# Swapping antibody side chains against a Spo0E family protein

The target is an aspartyl-phosphate phosphatase Spo0E family protein from Paenibacillus.

Target sequence: MGVLASRKEDYAQNDISHFSDEALQNVMENILNQMEEAVQQGESLTSEYVVQLSQQLDAYVLIAQTRKMRCIS

Starting antibody Fv, with heavy (HC) and light (LC) chains each numbered sequentially: VH: EVQLVQSGAEVKKPGASVKVSCKASGYFLRYYDMHWVRQAPGQGLEWIGGIDPYDGEAYYRRKFQGRVTMTADTSTSTVYMELSSLRSEDTAVYYCARGRRRRSGRISALKYWGQGTLVTVSS VL: DVQVTQSPSSLSASVGDRVTITCRSSQSLLDSDGNTYLSWYLHKPGKAPQLLIYDASNRESGVPDRFSGSGSGTDFTLTISSLQPEDFATYYCLQTYDSPLTFGQGTKVEIK

The predicted pose of the binder on its target:
Amino acid sequence: MGVLASRKEDYAQNDISHFSDEALQNVMENILNQMEEAVQQGESLTSEYVVQLSQQLDAYVLIAQTRKMRCIS
Amino acid sequence: EVQLVQSGAEVKKPGASVKVSCKASGYFLRYYDMHWVRQAPGQGLEWIGGIDPYDGEAYYRRKFQGRVTMTADTSTSTVYMELSSLRSEDTAVYYCARGRRRRSGRISALKYWGQGTLVTVSS
Amino acid sequence: DVQVTQSPSSLSASVGDRVTITCRSSQSLLDSDGNTYLSWYLHKPGKAPQLLIYDASNRESGVPDRFSGSGSGTDFTLTISSLQPEDFATYYCLQTYDSPLTFGQGTKVEIK
Repeated sequence: MGVLASRKEDYAQNDISHFSDEALQNVMENILNQMEEAVQQGESLTSEYVVQLSQQLDAYVLIAQTRKMRCIS
Repeated sequence: EVQLVQSGAEVKKPGASVKVSCKASGYFLRYYDMHWVRQAPGQGLEWIGGIDPYDGEAYYRRKFQGRVTMTADTSTSTVYMELSSLRSEDTAVYYCARGRRRRSGRISALKYWGQGTLVTVSS
Repeated sequence: DVQVTQSPSSLSASVGDRVTITCRSSQSLLDSDGNTYLSWYLHKPGKAPQLLIYDASNRESGVPDRFSGSGSGTDFTLTISSLQPEDFATYYCLQTYDSPLTFGQGTKVEIK
């Protein structure tokens, strides 16, 4: 019996909190590249594929924001 | 293609407020800070502040603290800058600008710019 | 706050001239990530600023190769190898190393 969709965010957080700052940046950039390529190729900003990517990205963005003292420019 | 389209020119009296909008298209506003820069007549470019649209956190150059408010509405892909208690020296062209893709939480440059909004403060 | 100071504040030049503009920072703009947070812009009246150079020396896409940036740490140079009629403008450096972001005071390049 697997964990239901309401616990999806718990799975996304388990191993990413120990990423180095460089690893976090690389993963976030990769996901954002995929989203932007999809839109460039005709996907809507609200398509299921793009929305799923943005949800993954948000898990990493949250961690990155709590670490960055100098990310604000 | 990334575009930043700003609201039209404004004429204001001293003591009033102005709210300039910047509508973003062609990218995901939520993941990129928006910056505001102005140029008064005969003067150089001056950074005012920026906002992170993800959580609404804004940060301002000290001289504007208390007079400027930046907000973002990701549902309409629009960022706003409001400047209050206007003075004649606030007469300027106001630009919104977005950085190049993030790296280590810093931007390397301001790559995309709105067309500018002239705000004139005169009695 | 990090200050950046441009030199000269203005210059007169002819088409075909080599033009050099300098920007000096009050502290190093080189970060531990290996990037140097200094960029150069061209600005004409009635138009938005245009990014020319990022990370001190990287030419932005679509910018002609007559524009080049150099320097590291605190001393930076923008060079226009052969000035063209469309290059008469005001040029700015910007540091993005630390908040607040700060522009140089600008260099106006005028036709002689």

Every structure and every verdict on binding here comes from computational prediction, not measurement.

## The CDR-H3 loop

Step 1. What does HC Y59F/R103K/G105S/I107T do, with one swap in CDR-H2 and three in CDR-H3?

Prediction: The variant is expected to bind about as well as the starting design, which remains the baseline. HC position 59 makes no steady contact with either ring, and positions 103 and 107 only graze the target before and after. HC S105 gains a backbone hydrogen bond to target R70, but neither this nor new contacts elsewhere bring a clear benefit.

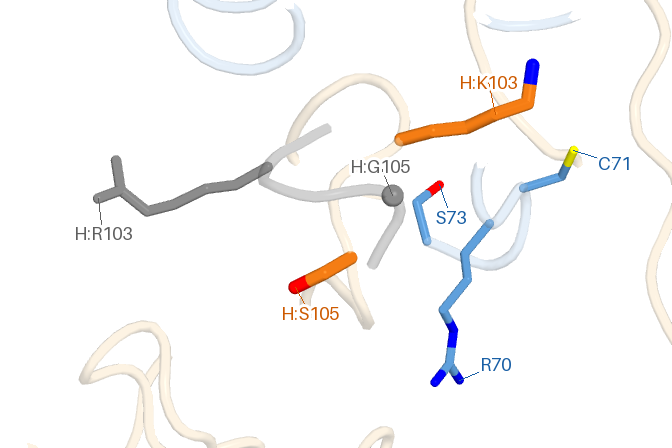
HC R103K/G105S near target R70, C71 and S73, with the old binder laid onto the new pose, old side chains gray, new ones orange and target residues blue. Throughout, dashed lines are the polar contacts of just the one model drawn; the text follows the consensus of the predictions, so the two can differ.

Step 2. How does HC R101L/I107T fare, with both swaps in CDR-H3?

Prediction: It is expected to be a weaker binder. In the baseline, HC R101 lies against target E29, hydrogen-bonds to N33 and forms a salt bridge with E36. Leucine offers neither charge nor side-chain hydrogen bonds to this acidic patch, a plausible cost, though the variant cannot be placed reliably on the target.

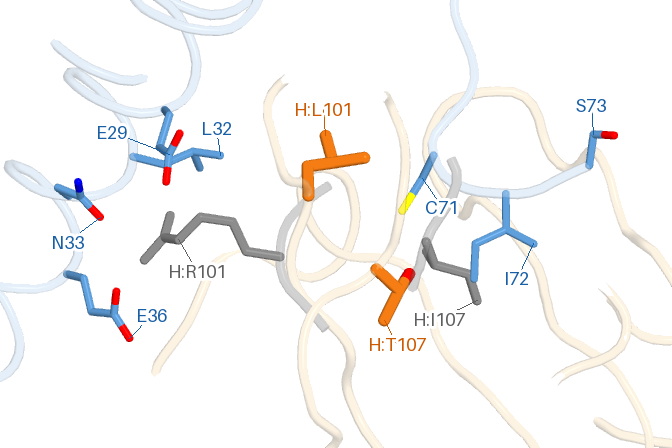
HC R101L/I107T, shown with target E29, N33, E36 and S73.

## CDR-H1 and its neighbouring loops

Step 3. What follows from HC Y31V/Y32R in CDR-H1, HC G105F in CDR-H3 and LC D98S in CDR-L3?

Prediction: A weaker binder is expected. The baseline's HC Y31 rests against target L32, L57, D58 and V61, and hydrogen-bonds to D58 and the S54 backbone. HC Y32 meets target L32 and hydrogen-bonds to E36. Tyrosine suits such mixed surfaces because it pairs a broad ring with a hydroxyl. Losing both probably hurts, although the new contacts are uncertain.

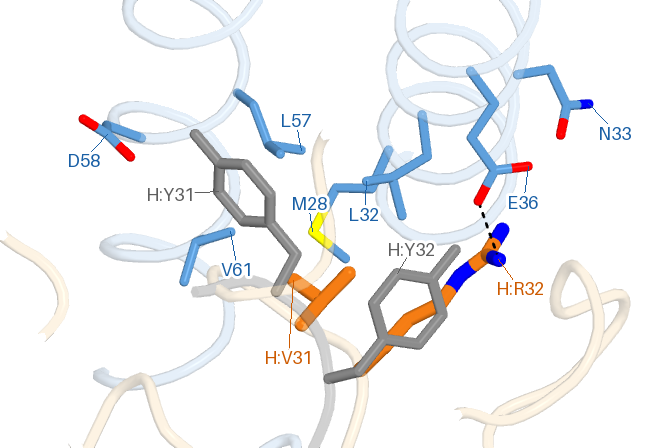
HC Y31V/Y32R with target L32, E36, L57, D58 and V61.

Step 4. Suppose all three HC loops change, through Y31M/Y54R/R102V/R103D. What happens?

Prediction: This design is expected to be a weaker binder, and its position on the target is unresolved. Methionine is hydrophobic but cannot reproduce the hydroxyl bonds of HC Y31. The swaps also remove the HC Y54 ring from target D58, V61 and Q65, whereas the two replaced arginines make only glancing contact. Either aromatic loss could be responsible.

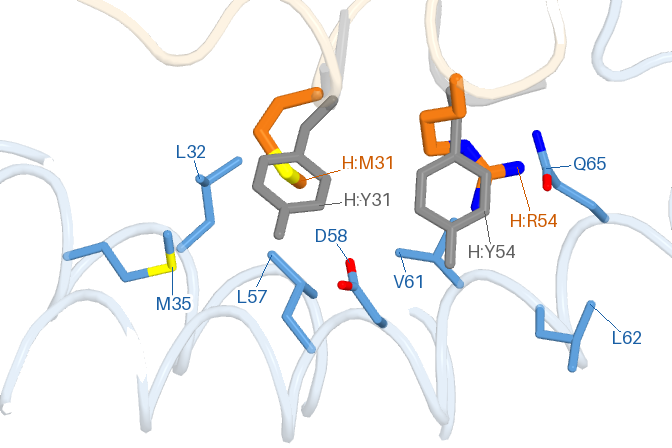
HC Y31M/Y54R laid onto the earlier design's pose, beside target L32, D58, V61 and Q65.

Step 5. Where does HC Y31N/H35N/D52S/R102D, again spanning three loops, stand against the baseline?

Prediction: It too is expected to be a weaker binder. In the baseline, HC H35 and D52 have no lasting contact and R102 only skims the target. Suspicion therefore falls on HC Y31N, since asparagine is short and polar for a site lined by target L32, L57 and V61. No dependable model of the complex confirms this.

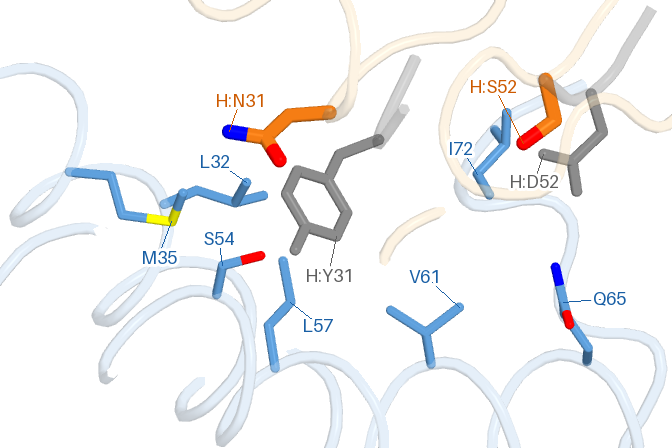
HC Y31N/D52S with target L32, L57, V61 and Q65.

Step 6. What if the adjacent CDR-H3 arginines change, through HC R101S/R102Y?

Prediction: Expected binding is about unchanged, so the baseline stays. HC S101 gives up the arginine's contacts with target E29, N33 and E36. Meanwhile the binder shifts, and HC Y102 settles against the hydrophobic target residues M28 and L32. The new packing may offset the loss, suggesting that HC R101 is replaceable in some settings.

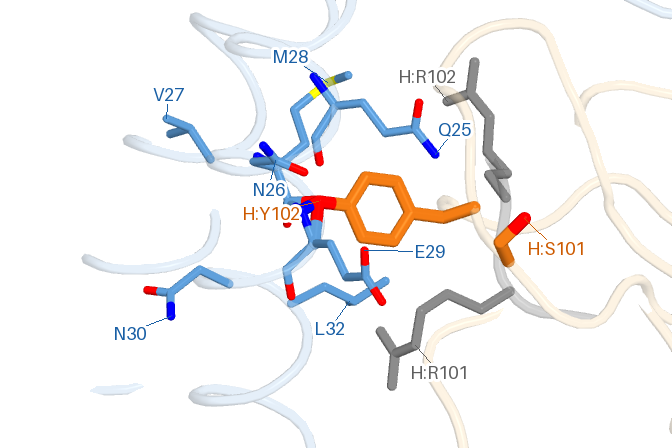
HC R101S/R102Y with target Q25, M28, E29 and L32.

Step 7. What is the effect of HC Y31N/H35G/Y59Q together with LC Y97Q in CDR-L3?

Prediction: The expectation is a weaker binder. Of the four replaced residues, only HC Y31 holds steady contact with the target. Losing its ring and hydroxyl is the simplest explanation, though glycine at HC 35 could also loosen the loop's support. The variant's placement is too uncertain to tell.

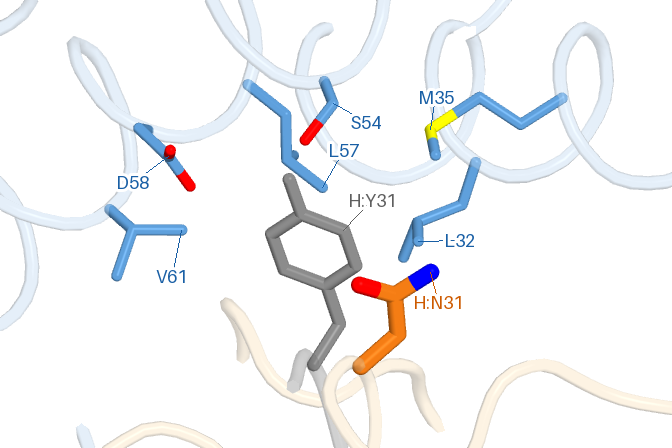
HC Y31N among target L32, S54, L57, D58 and V61.

Step 8. How does the pair HC Y31N/R101M, in CDR-H1 and CDR-H3, compare?

Prediction: It is expected to give a weaker binder, with no reliable bound arrangement. Asparagine lacks the ring that covers target L57 and V61, and methionine cannot form a salt bridge with target E36. Every variant lacking HC Y31 has fallen behind, which implicates that tyrosine even though it is never swapped alone.

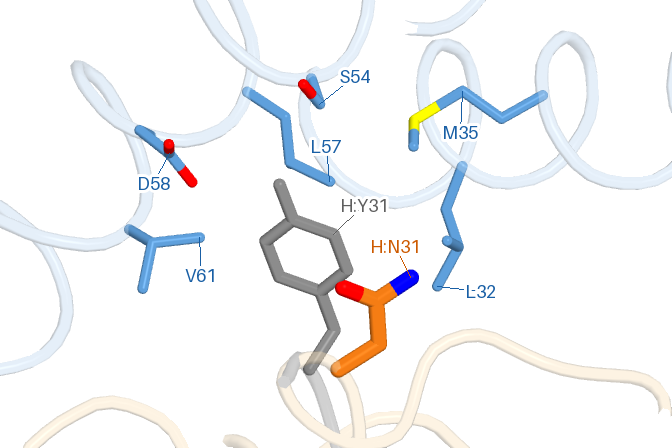
HC Y31N laid onto the earlier design's pose, near target L32, L57, D58 and V61.

## The CDR-H2 and CDR-H3 surface

Step 9. What comes of HC E57D in CDR-H2 combined with HC R101K/R103L/S104W in CDR-H3?

Prediction: The result is expected to be a stronger binder, and it becomes the baseline. Where HC S104 only brushes target Q25, the large tryptophan ring lies against M28 and V61. The binder shifts, adding a salt bridge from HC D52 to target R70 and contact between LC S99 and target S73. HC K101 loses the arginine's contacts, L103 remains marginal and D57 has no steady partner. The added hydrophobic burial may help, but the four swaps share the credit.

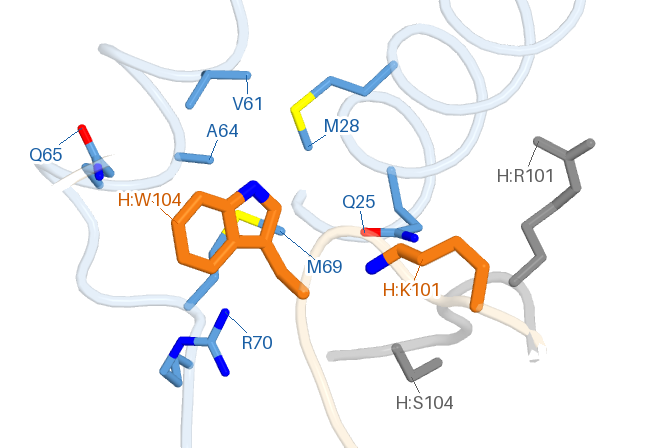
HC R101K/S104W near target M28, V61 and Q65, with the old binder laid onto the new pose.

Step 10. How does this baseline respond to HC R30G/Y32R/D52S/Y54R in CDR-H1 and CDR-H2?

Prediction: A much weaker binder is expected. The swaps remove the salt bridges from HC R30 to target D58 and from HC D52 to target R70. They also put arginines where rings cover target L32 and V61. Losing charge pairing and packing together probably explains the drop, although the new geometry cannot be trusted.

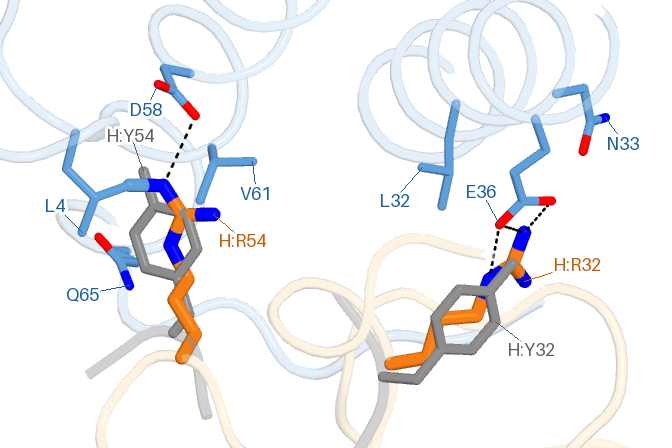
HC Y32R/Y54R with target L32, E36, D58, V61 and Q65.

Step 11. What do HC Y54W in CDR-H2 and LC E60A in CDR-L2 do together?

Prediction: This variant is expected to be a much stronger binder, and both swaps enter the baseline. HC W54 keeps the tyrosine's contacts with target D58, V61 and Q65, and its larger ring also reaches L62. As the binder moves, HC R100 forms a salt bridge with target E29 and HC L103 meets target K68. HC Y32 loses its bond to target E36, and HC D52 leaves target R70.

LC position 60 has no steady contact before or after. Broader coverage of the helix by tryptophan is thus the likelier cause, though removing the LC charge could act indirectly.

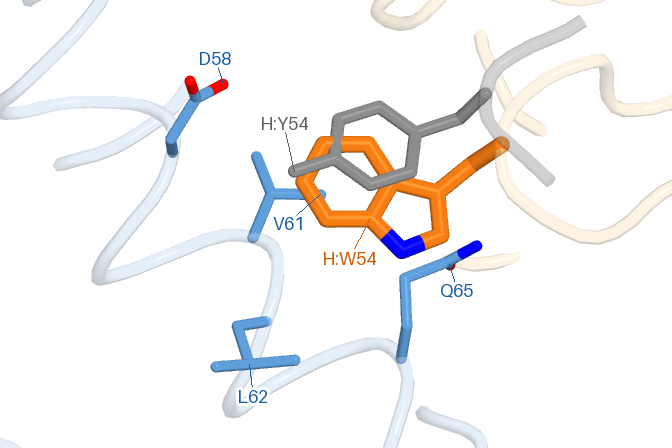
HC Y54W with target D58, V61, L62 and Q65.

Step 12. What happens when HC W54Y/K101R/L103R/W104S restores four starting residues?

Prediction: The design is expected to be a much weaker binder. HC Y54 no longer reaches target L62. HC R103 meets target Q25 in place of the leucine's Q65, K68 and M69, and HC R101 sits near the like charge of target R70. HC S104 loses the tryptophan's packing against target M28, L32 and V61 and its backbone bond to Q25. This step alone cannot separate these effects.

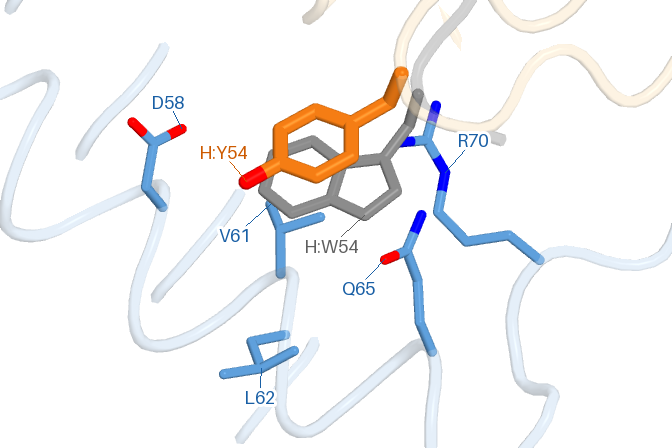
HC W54Y with target D58, V61, L62, Q65 and R70.

## The CDR-H1 and CDR-H3 flanks

Step 13. What does HC F28I/W104S do, replacing an aromatic residue in each of these loops?

Prediction: Binding is expected to stay about level, and the baseline is kept. HC F28 nestles against target M35, L45, V50 and S54, which the smaller isoleucine only grazes, and HC S104 has no steady contact. However, the binder shifts so that HC W54 hydrogen-bonds to target Q65, HC R102 meets target Q25 and HC L103 meets target D21. These gains may compensate, so neither removed ring appears essential here.

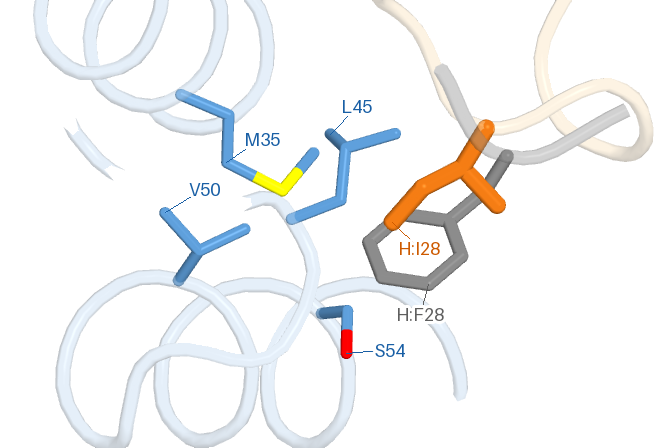
HC F28I with target M35, L45, V50 and S54.

Step 14. What if swaps in CDR-H2 and CDR-H3 join that pair, giving HC F28I/D55S/W104S/A109P?

Prediction: A stronger binder is expected, and all four swaps carry forward. HC I28 keeps firm contact only with target M35, and HC S104 again loses the tryptophan's contacts. In the shifted complex, HC R100 lies against target L32, while HC R102 meets target Q25 and forms a salt bridge with E29.

Comparison with step 13 points to HC D55S/A109P, yet their own contacts do not explain the gain: position 55 still only brushes target Q65, and 109 has no steady partner. Proline restricts the backbone and might favor a useful loop shape.

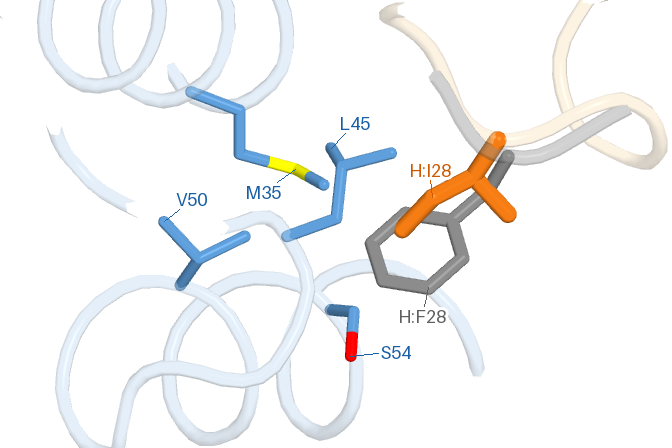
HC F28I beside target M35, L45, V50 and S54.

Step 15. How does a return to starting residues through HC I28F/W54Y/L103R and LC A60E turn out?

Prediction: It is expected to produce a much weaker binder. HC F28 regains its wider packing, but HC Y54 lacks the tryptophan's contacts with target D58 and L62. The baseline's HC L103 sits against target D21, L24 and A64 with a backbone hydrogen bond to Q25, whereas arginine merely skims E22 and Q25. Step 12 shares HC W54Y/L103R and also drops sharply, suggesting that one or both positions matter.

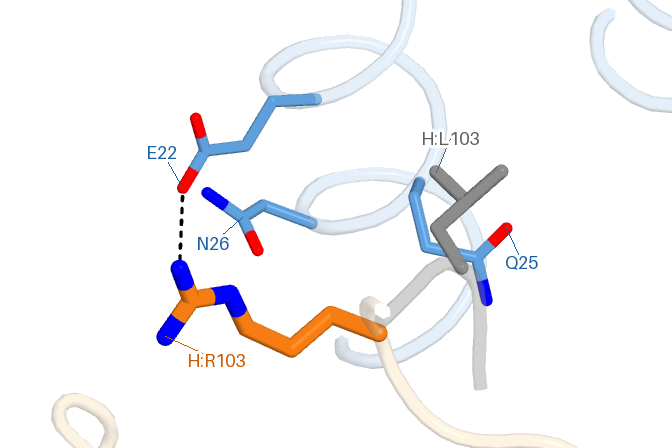
HC L103R near target E22, Q25 and N26, with the old binder laid onto the new pose.

Step 16. What results from HC R30H in CDR-H1 plus HC R102N/L103Y/Y112F in CDR-H3?

Prediction: This combination is expected to be a much weaker binder. HC H30 and N102 lose the salt bridges to target D58 and E29, respectively, and HC F112 lacks the hydroxyl that bonds to target E36. HC Y103 keeps the backbone bond to target Q25 and finds other packing, but leaves L24 and A64. The lost polar contacts plausibly dominate, even though HC Y32 regains its bond to target E36.

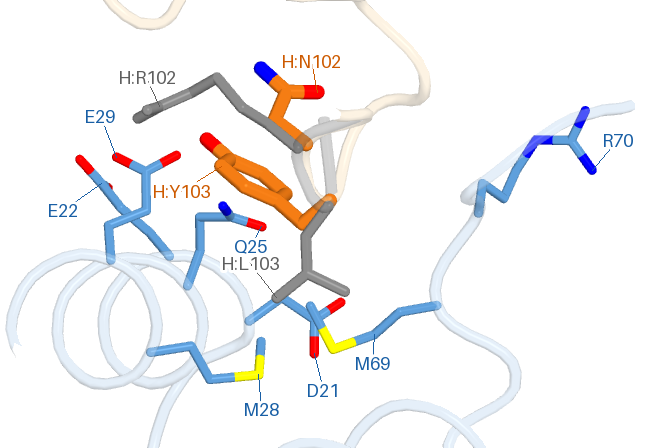
HC R102N/L103Y with target D21, E22, Q25, E29 and M69.

## The whole interface

The best design is the baseline from step 14, which has a confidently modelled interface and is expected to be a much stronger binder than the start. It carries HC F28I/Y54W/D55S/E57D/R101K/R103L/A109P and LC E60A.

Final sequence: VH: EVQLVQSGAEVKKPGASVKVSCKASGYILRYYDMHWVRQAPGQGLEWIGGIDPWSGDAYYRRKFQGRVTMTADTSTSTVYMELSSLRSEDTAVYYCARGRKRLSGRISPLKYWGQGTLVTVSS VL: DVQVTQSPSSLSASVGDRVTITCRSSQSLLDSDGNTYLSWYLHKPGKAPQLLIYDASNRASGVPDRFSGSGSGTDFTLTISSLQPEDFATYYCLQTYDSPLTFGQGTKVEIK

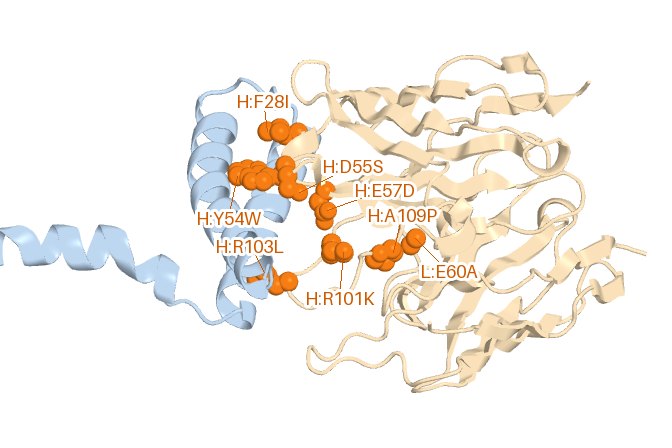
The final complex, with the target pale blue, the binder pale orange and side chains that differ from the start as orange spheres.

The predictions favor a binder that covers the target's helices with aromatic and aliphatic HC side chains. Tyrosine at HC 31 combines packing around target L32, L57 and V61 with hydrogen bonds to S54 and D58. Tryptophan at HC 54 extends the coverage to target L62, and leucine at HC 103 fits against target L24 and A64.

Around this core, they favor complementary polar groups: arginines at HC 30 and 102 for target D58 and E29, aspartate at HC 52 for target Q65 and K68, and a tyrosine hydroxyl at HC 112 for target E36. HC 28, 101 and 104 appear more flexible, provided other contacts compensate.

The predictions disfavor combinations that replace HC Y31, put arginine at HC 32 or 54, undo HC W54 and L103 together, or strip away the partners of the target's acidic residues. Because every step changes several residues, each single-position preference remains an inference.